The target is a Roadblock/LAMTOR2 domain-containing protein from Leotiomycetes fungi, and the binder is a nanobody.

Target sequence: MDQSSPQSSWSTTMARLSSKAGVVATVVIDSSLGSVIQTSGHYSISHSKSSQSANSARPATENGLGQLATGSSDLEELAAMVWKYVKSTEALIADIDSEDEIKLLRLRTRKHELVIAPDPKYILVVVHEISGV

Starting nanobody: QVQLQESGGGLVQPGGSLRLSCAASGSTDSILVMGWYRQAPGKQRELVAAIFSDGTTDYADSVKGRFTISRDNAKNTVYLQMNSLKPEDTAVYYCTARDWDTGALYWGQGTQVTVSS

Computed backbone of the complex, before any changes:
Amino acid sequence: MDQSSPQSSWSTTMARLSSKAGVVATVVIDSSLGSVIQTSGHYSISHSKSSQSANSARPATENGLGQLATGSSDLEELAAMVWKYVKSTEALIADIDSEDEIKLLRLRTRKHELVIAPDPKYILVVVHEISGV
Amino acid sequence: QVQLQESGGGLVQPGGSLRLSCAASGSTDSILVMGWYRQAPGKQRELVAAIFSDGTTDYADSVKGRFTISRDNAKNTVYLQMNSLKPEDTAVYYCTARDWDTGALYWGQGTQVTVSS
Repeated sequence: MDQSSPQSSWSTTMARLSSKAGVVATVVIDSSLGSVIQTSGHYSISHSKSSQSANSARPATENGLGQLATGSSDLEELAAMVWKYVKSTEALIADIDSEDEIKLLRLRTRKHELVIAPDPKYILVVVHEISGV
Repeated sequence: QVQLQESGGGLVQPGGSLRLSCAASGSTDSILVMGWYRQAPGKQRELVAAIFSDGTTDYADSVKGRFTISRDNAKNTVYLQMNSLKPEDTAVYYCTARDWDTGALYWGQGTQVTVSS
């Protein structure tokens, strides 16, 4: 079953989430361990020394598998950050109402908006640039 | 830092069974979830199974009912019992662990599982 069929469980939702103008990146993340399944586009993480130093202590898999993939390492860092944010926020919602669940998160910053759609199997992330208009 | 050591891979006939083990060592106090990914040649890496520190588990649909993940918390070791193996399960299986505090994702070196007559 591995690669013989297109994965359609998240593709319709991703298309809907990325239908607005200004999409610069997308990331599909597995919900359990937060590994990146698929990416598109480009998104740069600010490389402060303290943040970069903490992430540079990552294990050999990052060093061995990703040392030639310069742009994708930023999207992998974003995925790890988003995964942790989603897991923390799921815990908050469960404390408020154990019968409820997150359907959508939006993080609007000065430069970008991150639209995050978690479900039991995947976390979908779309990064938009903020329009001046 | 966390080091992951896998064992238990090998060659098996269809319908057979294997048990993978992964021992975690080093700074393991904030590991929230451990699990297994697999990757066949030319294919995307996919999650197989995960187990959280509270015992909650998750499985890929393709392995539900055939594979069981378990954990010995005292030994920081996870196991993947793989029953009713099919040729489609042939892949390199990687143990993984996610550190909650740092966000780091650790990977083992992988163990080959080959299901073939």

The site spans a loop at Ser32 to Ser35, flanking strand residues Asp30 and Ile37, a helix face carrying Ala80, Trp83, Lys84 and Lys87, and a second loop bearing Lys121. Numbering is sequential along each chain, rather than following an antibody scheme.

All structures and effects here are computed, from comparisons of predicted interfaces, and none is measured. Each candidate swaps one or two nanobody residues in the reference, the best design so far.

## Positions 35 and 59

Is G35K+Y59R predicted to strengthen or weaken the complex? It weakens it greatly. In the reference, Gly35 in CDR1 grazes target Leu33, and the backbone of Tyr59 in CDR2 hydrogen-bonds to target Lys121. The candidate has no reliable pose. Lysine may crowd the target loop, or arginine may repel Lys121, but the two effects cannot be separated.

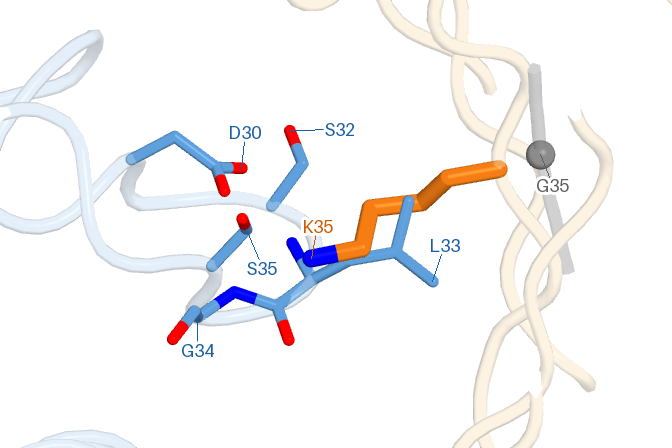
G35K overlaid on the reference pose near target Asp30 and Ser32 to Ser35, with the old side chain gray, the new orange and target residues blue. These views use one predicted model apiece and draw its polar contacts as dashes; the text goes by what most predictions agree on, which may be fewer bonds.

## Position 104

Is A104K bad news for predicted binding? It is neither good nor bad. The pose shifts, but neither alanine nor lysine at this CDR3 position touches the target consistently, which may explain the tolerance. The reference stays.

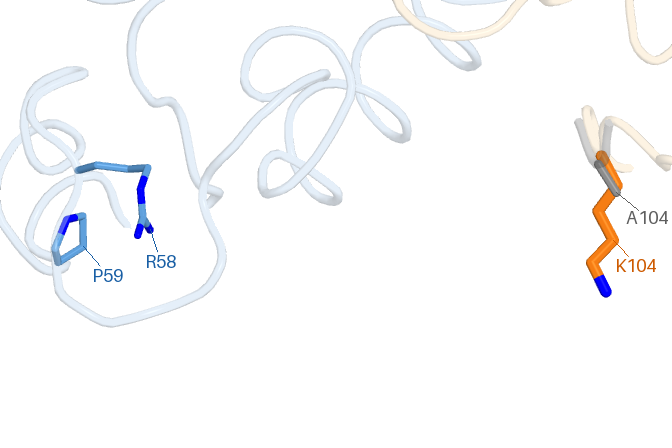
A104K with target Arg58 and Pro59.

## Position 100

Would we expect W100N to bind less well than the reference? Yes, weaker binding is expected. Trp100 in CDR3 lies against target Trp83, Lys84 and Lys87, and its backbone hydrogen-bonds to Lys84. Asparagine leaves the pose uncertain. A small polar group probably covers the target's ring and the greasy lysine stems poorly.

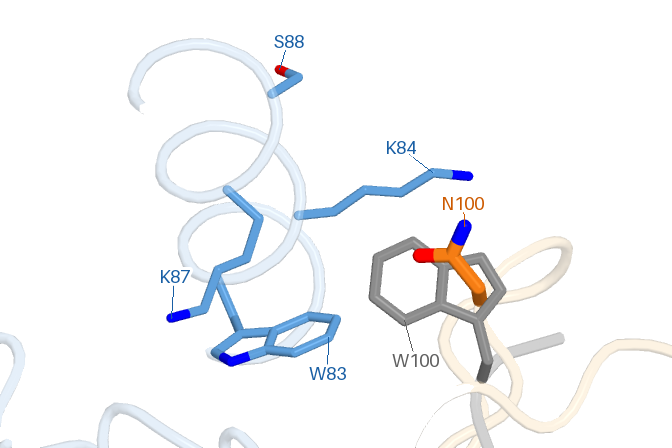
W100N with target Trp83, Lys84, Lys87 and Ser88.

## Position 105

Does L105S favor or disfavor binding? The prediction disfavors it. Leu105 in CDR3 rests on target Leu33 and Ser35, whereas the serine candidate finds no convincing placement. Losing nonpolar cover over that loop is a plausible cause.

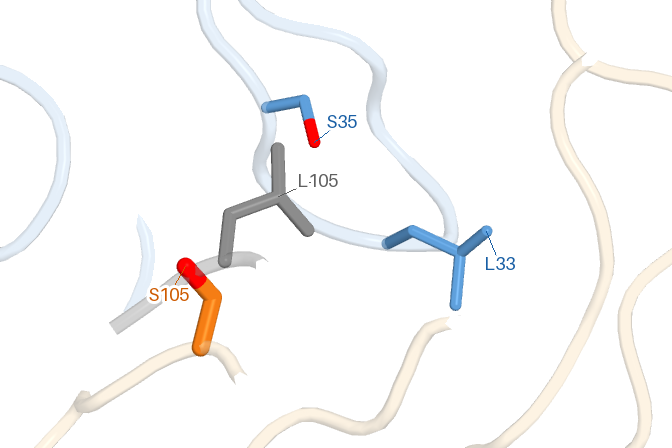
L105S with target Leu33 and Ser35.

## Position 103

Is G103A expected to keep, gain or lose binding? It is likely to gain, and it becomes the reference. Both glycine and alanine at this CDR3 position only brush target Ala80. The pose shifts, and binder Asp58 even loses its salt bridge to target Lys121. Alanine may steady the loop, but the contacts do not explain the gain.

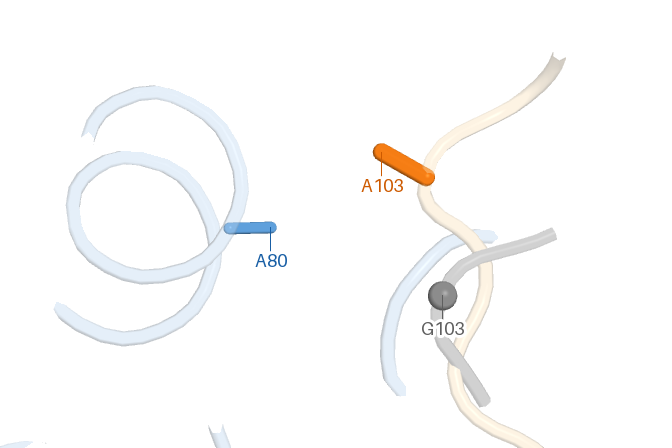
G103A with target Ala80.

## Position 98

Does R98F strengthen or weaken the modelled complex? It weakens it severely. Arg98 in CDR3 hydrogen-bonds to the backbone of target Leu33 and Gly34 while leaning on both residues and Trp83. Phenylalanine cannot donate those bonds, which may be why no dependable pose emerges.

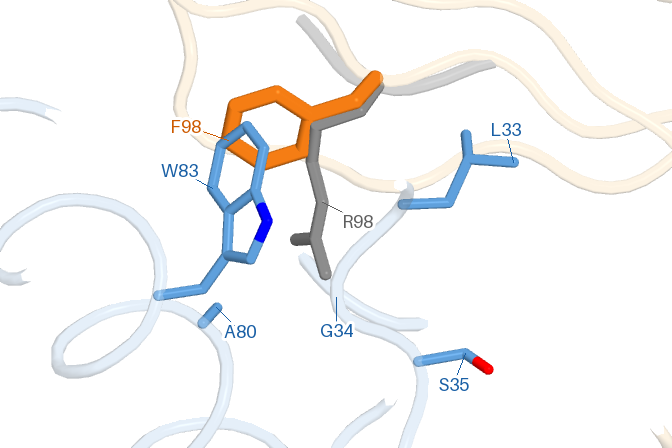
R98F overlaid on the reference pose near target Leu33, Gly34, Ala80 and Trp83.

## Positions 100 and 105

Does W100R+L105V spell bad news? Yes, predicted binding falls sharply. In this reference, Trp100 covers target Trp83, Lys84, Lys87 and Ser88, and Leu105 meets target Ser35. The candidate cannot be placed with confidence. Arginine brings positive charge toward two lysines, and valine has less reach than leucine, so either could contribute.

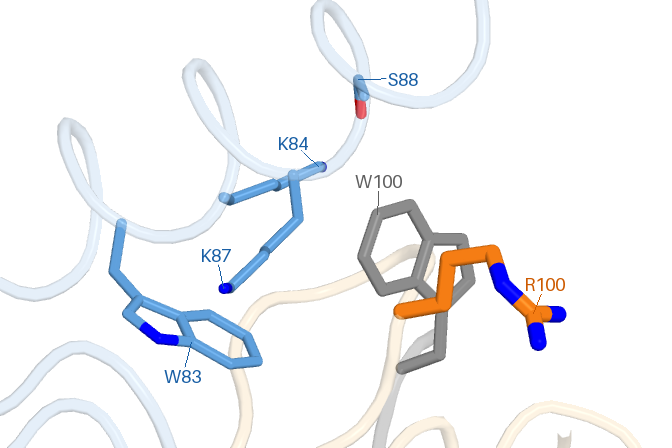
W100R with target Trp83, Lys84, Lys87 and Ser88.

## Position 106

Should we anticipate weaker binding from Y106R? Yes, much weaker. Tyr106 in CDR3 has no consistent contact with the target, yet arginine here leaves the complex without a reliable pose. The contacts offer no explanation, though tyrosine might support the shape of CDR3 itself.

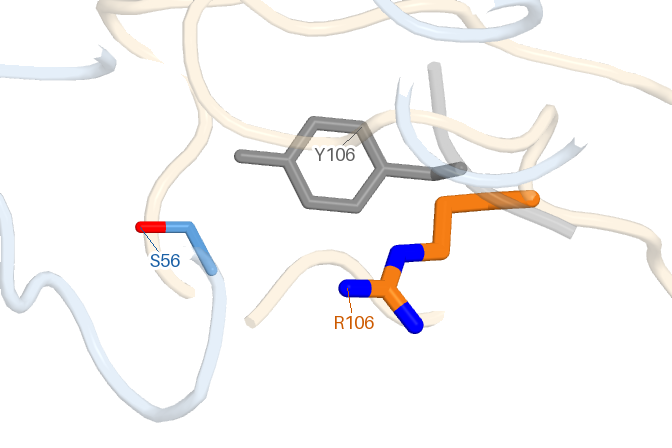
Y106R with target Ser56.

## Positions 103 and 106

Is A103V+Y106S favorable or unfavorable for predicted binding? It is unfavorable. Where Ala103 skimmed target Ala80, valine meets target Glu77, and position 106 still makes no lasting contact.

In the shifted pose, binder Thr102 gains a backbone hydrogen bond to target Lys84, and Leu105 reaches target Leu33. However, binder Tyr37 stops resting on target Asp30, and Arg98 loses its packing on target Leu33 and Gly34 while approaching the like-charged Lys84. That trade may be costly, but neither swap can be singled out.

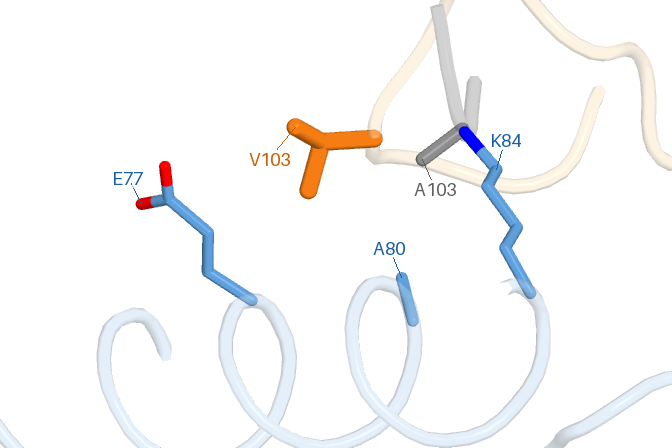
A103V with target Glu77, Ala80 and Lys84, the old binder overlaid on the new pose.

## Position 35

Will G35Q keep, gain or lose binding in the prediction? It loses a great deal. Gly35 sits just within reach of target Leu33, and glutamine yields no trustworthy pose. Together with the earlier lysine candidate, this suggests little room for a long side chain here.

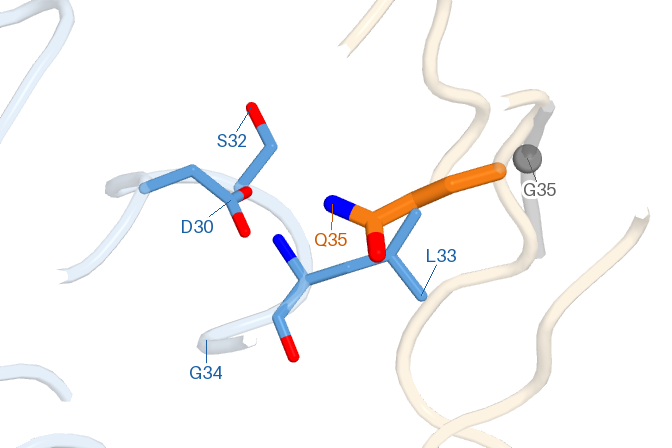
G35Q overlaid on the reference pose near target Asp30, Ser32, Leu33 and Gly34.

## Positions 33 and 58

Does V33G+D58Y make the predicted complex stronger or weaker? It does neither, so the reference stays. Val33 in CDR1 packs against target Leu33 and Trp83, while glycine only grazes Leu33. Asp58 in CDR2 hydrogen-bonds to target Ser32, while tyrosine just brushes Ser32 and Lys121.

A shift in pose may compensate. Binder Ala50 reaches target Leu33, binder Arg45 hydrogen-bonds to target Ser35, and binder Tyr37 moves its hydrogen bond from that serine's side chain to its backbone.

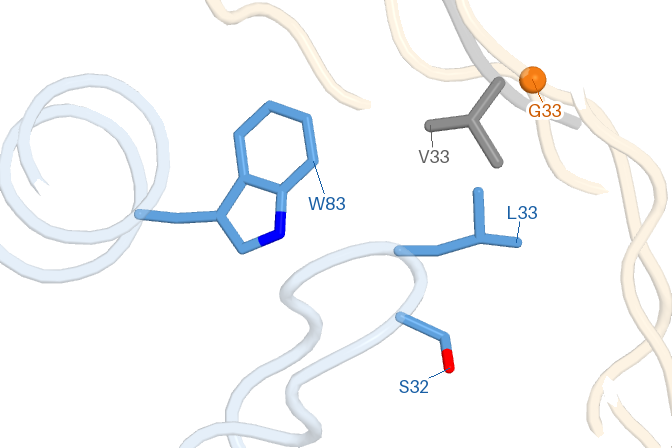
V33G with target Ser32, Leu33 and Trp83.

## Positions 96 and 105

Is T96E+L105I bad news for the binder? Yes, very bad for predicted binding. Thr96 in CDR3 lightly touches target Leu33, and Leu105 lies on target Ser35. With both swapped, the pose is unresolved. Glutamate may bury a charge beside the target's leucine, or isoleucine's branching may fit poorly. Neither is tested alone.

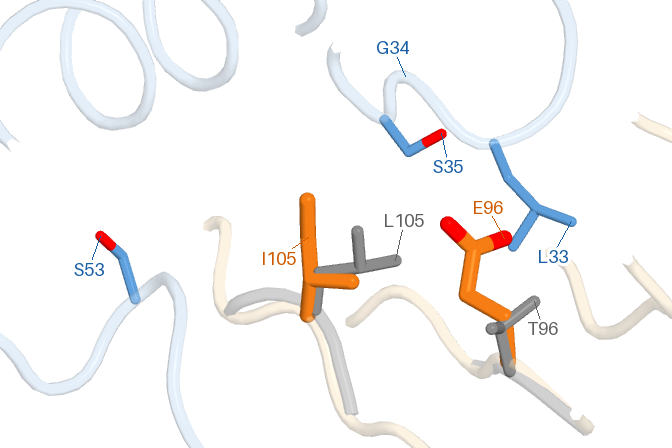
T96E and L105I overlaid on the reference pose near target Leu33, Gly34, Ser35 and Ser53.

## Positions 98 and 106

Would R98Y+Y106N be expected to bind less well? Yes, far less well, with no credible pose. Tyrosine is unlikely to reproduce Arg98's hydrogen bonds to the backbone of target Leu33 and Gly34. Tyr106 has no regular target contact, but replacing it has already proved costly, so both swaps are suspects.

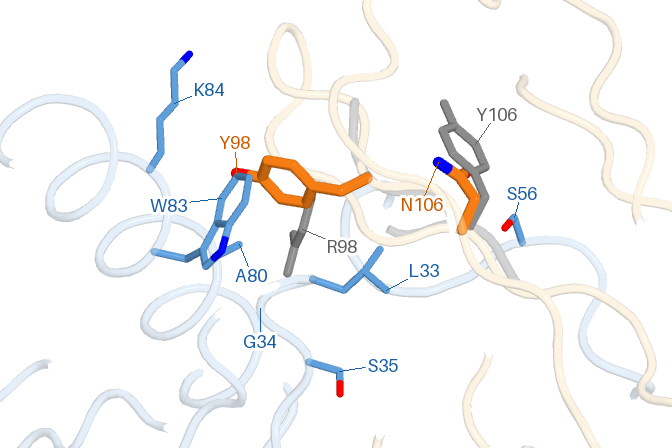
R98Y and Y106N overlaid on the reference pose near target Leu33, Gly34, Ser56 and Trp83.

## Position 106 again

Does Y106Q help or hinder modelled binding? It hinders it. Neither residue holds a contact with the target, but the pose moves. Binder Leu47 and Ala50 reach target Ser32 and Leu33, respectively, and binder Asp99 gains a backbone hydrogen bond to target Lys84.

Meanwhile, binder Tyr37 loses its hydrogen bond to target Ser35, Arg98 its packing on target Leu33, and Trp100 its packing on target Trp83. These losses fit an indirect role for Tyr106 in positioning the interface.

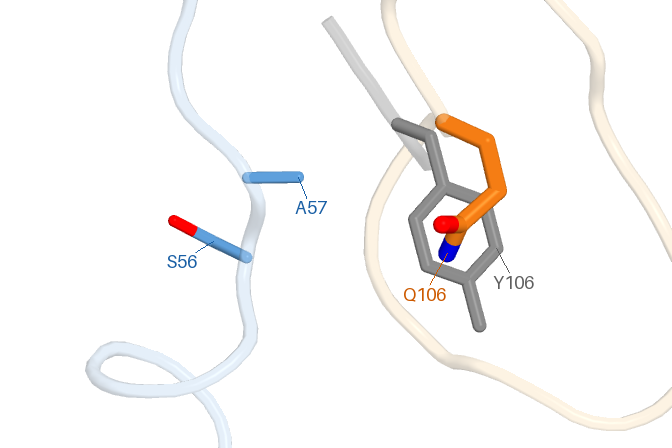
Y106Q with target Ser56 and Ala57.

## Position 100 again

Is W100F likely to keep, gain or lose binding? A gain is predicted, making it the new reference. Phenylalanine keeps the packing on target Trp83 and Lys84, but gives up Lys87, Ser88 and the backbone hydrogen bond to Lys84.

As the pose adjusts, binder Asp58 recovers its salt bridge with target Lys121, and binder Trp107 leaves target Ser35. A smaller hydrophobic group may let the whole nanobody sit better.

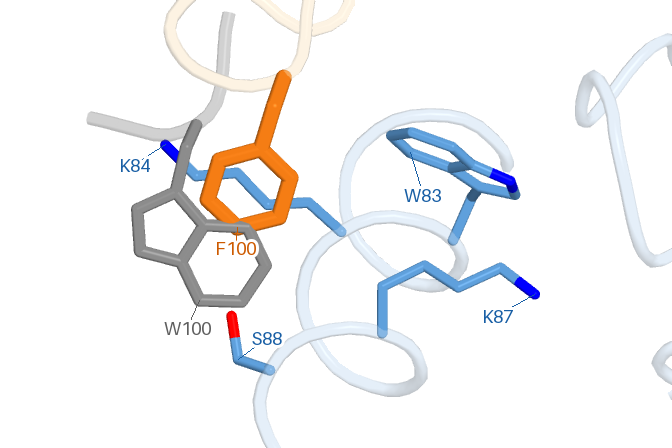
W100F with target Trp83, Lys84, Lys87 and Ser88.

## Position 98 again

Does R98K strengthen or weaken the predicted complex? It weakens it. Lysine still lies against target Leu33 and Trp83, and binder Leu105 gains contact with Leu33. But arginine's contact with target Ala80 and its hydrogen bonds to the backbone of Leu33 and Gly34 are gone. Positive charge alone seems insufficient without arginine's reach and forked hydrogen-bonding tip.

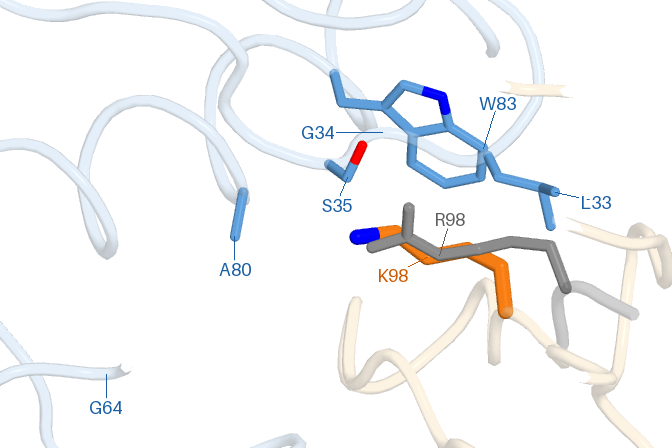
R98K with target Leu33, Gly34, Ala80 and Trp83.

## Positions 96 and 100

Is T96S+F100L bad news for predicted binding? No, it is good news, and both swaps enter the reference. Leucine packs against target Trp83 and Lys84 as phenylalanine did, so a ring appears unnecessary. Serine only grazes target Leu33, on which Thr96 was resting.

Binder Leu105 now meets Leu33, and framework Gln44 gains a hydrogen bond to the backbone of target Ile37. The smaller side chains may allow a closer fit, though the credit belongs to the pair.

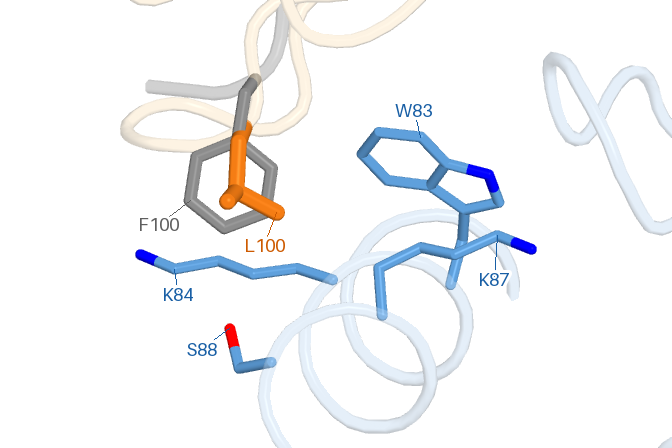
F100L with target Trp83, Lys84, Lys87 and Ser88.

## Positions 35 and 52

Should we expect G35P+F52I to bind less well than the reference? Yes, by a wide margin. Gly35 borders target Leu33, and Phe52 in CDR2 rests on target Ser32. The candidate has no dependable pose. Proline may crowd the site or distort the nanobody's strand, and isoleucine lacks phenylalanine's flat face, so the cause remains open.

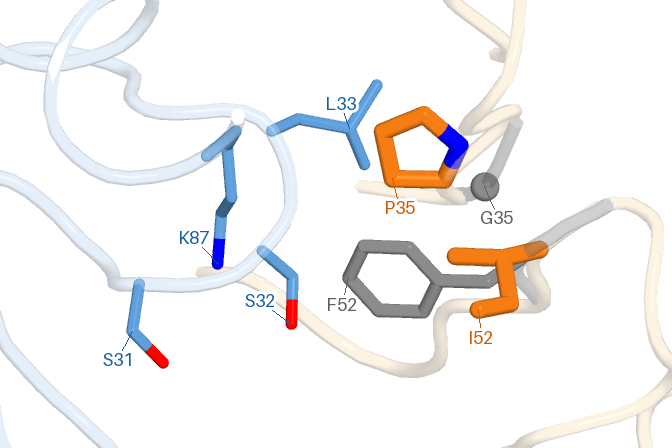
G35P and F52I overlaid on the reference pose near target Ser31, Ser32, Leu33 and Lys87.

## What the target wants

The best design carries T96S+W100L+G103A relative to the start. It is predicted to bind far better, with a confidently modelled interface.

Final nanobody: QVQLQESGGGLVQPGGSLRLSCAASGSTDSILVMGWYRQAPGKQRELVAAIFSDGTTDYADSVKGRFTISRDNAKNTVYLQMNSLKPEDTAVYYCSARDLDTAALYWGQGTQVTVSS

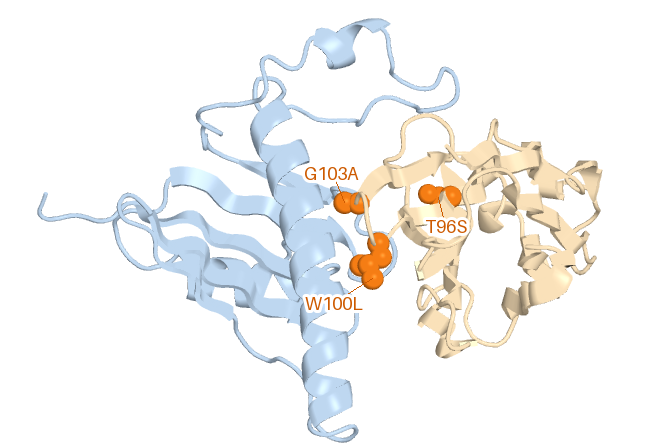
The final complex, with the target pale blue, the nanobody pale orange and the side chains that differ from the start as orange spheres.

The predictions favor arginine at binder position 98, bonding to the backbone of target Leu33 and Gly34 while lying against Ala80 and Trp83. At 100 they favor a medium hydrophobic side chain over target Trp83 and Lys84: phenylalanine beats tryptophan, and leucine does better still when paired with Ser96. They also favor Leu105 over target Leu33 and Ser35, and Ala103 beside target Ala80.

Around that center, binder Tyr37 hydrogen-bonds to target Asp30 and Ser35, Phe52 covers target Ser32, and Asp58 pairs with target Lys121, although none is swapped alone. Position 104 tolerates lysine, and positions 33 and 58 tolerate the joint swap tried.

The predictions argue against replacing Arg98, even with lysine, against polar or positive residues at 100, and against substitutes for Leu105, though valine and isoleucine appear only in pairs. They also favor keeping Gly35 and Tyr106, which have little or no direct contact with the target but seem to matter for how the rest fits.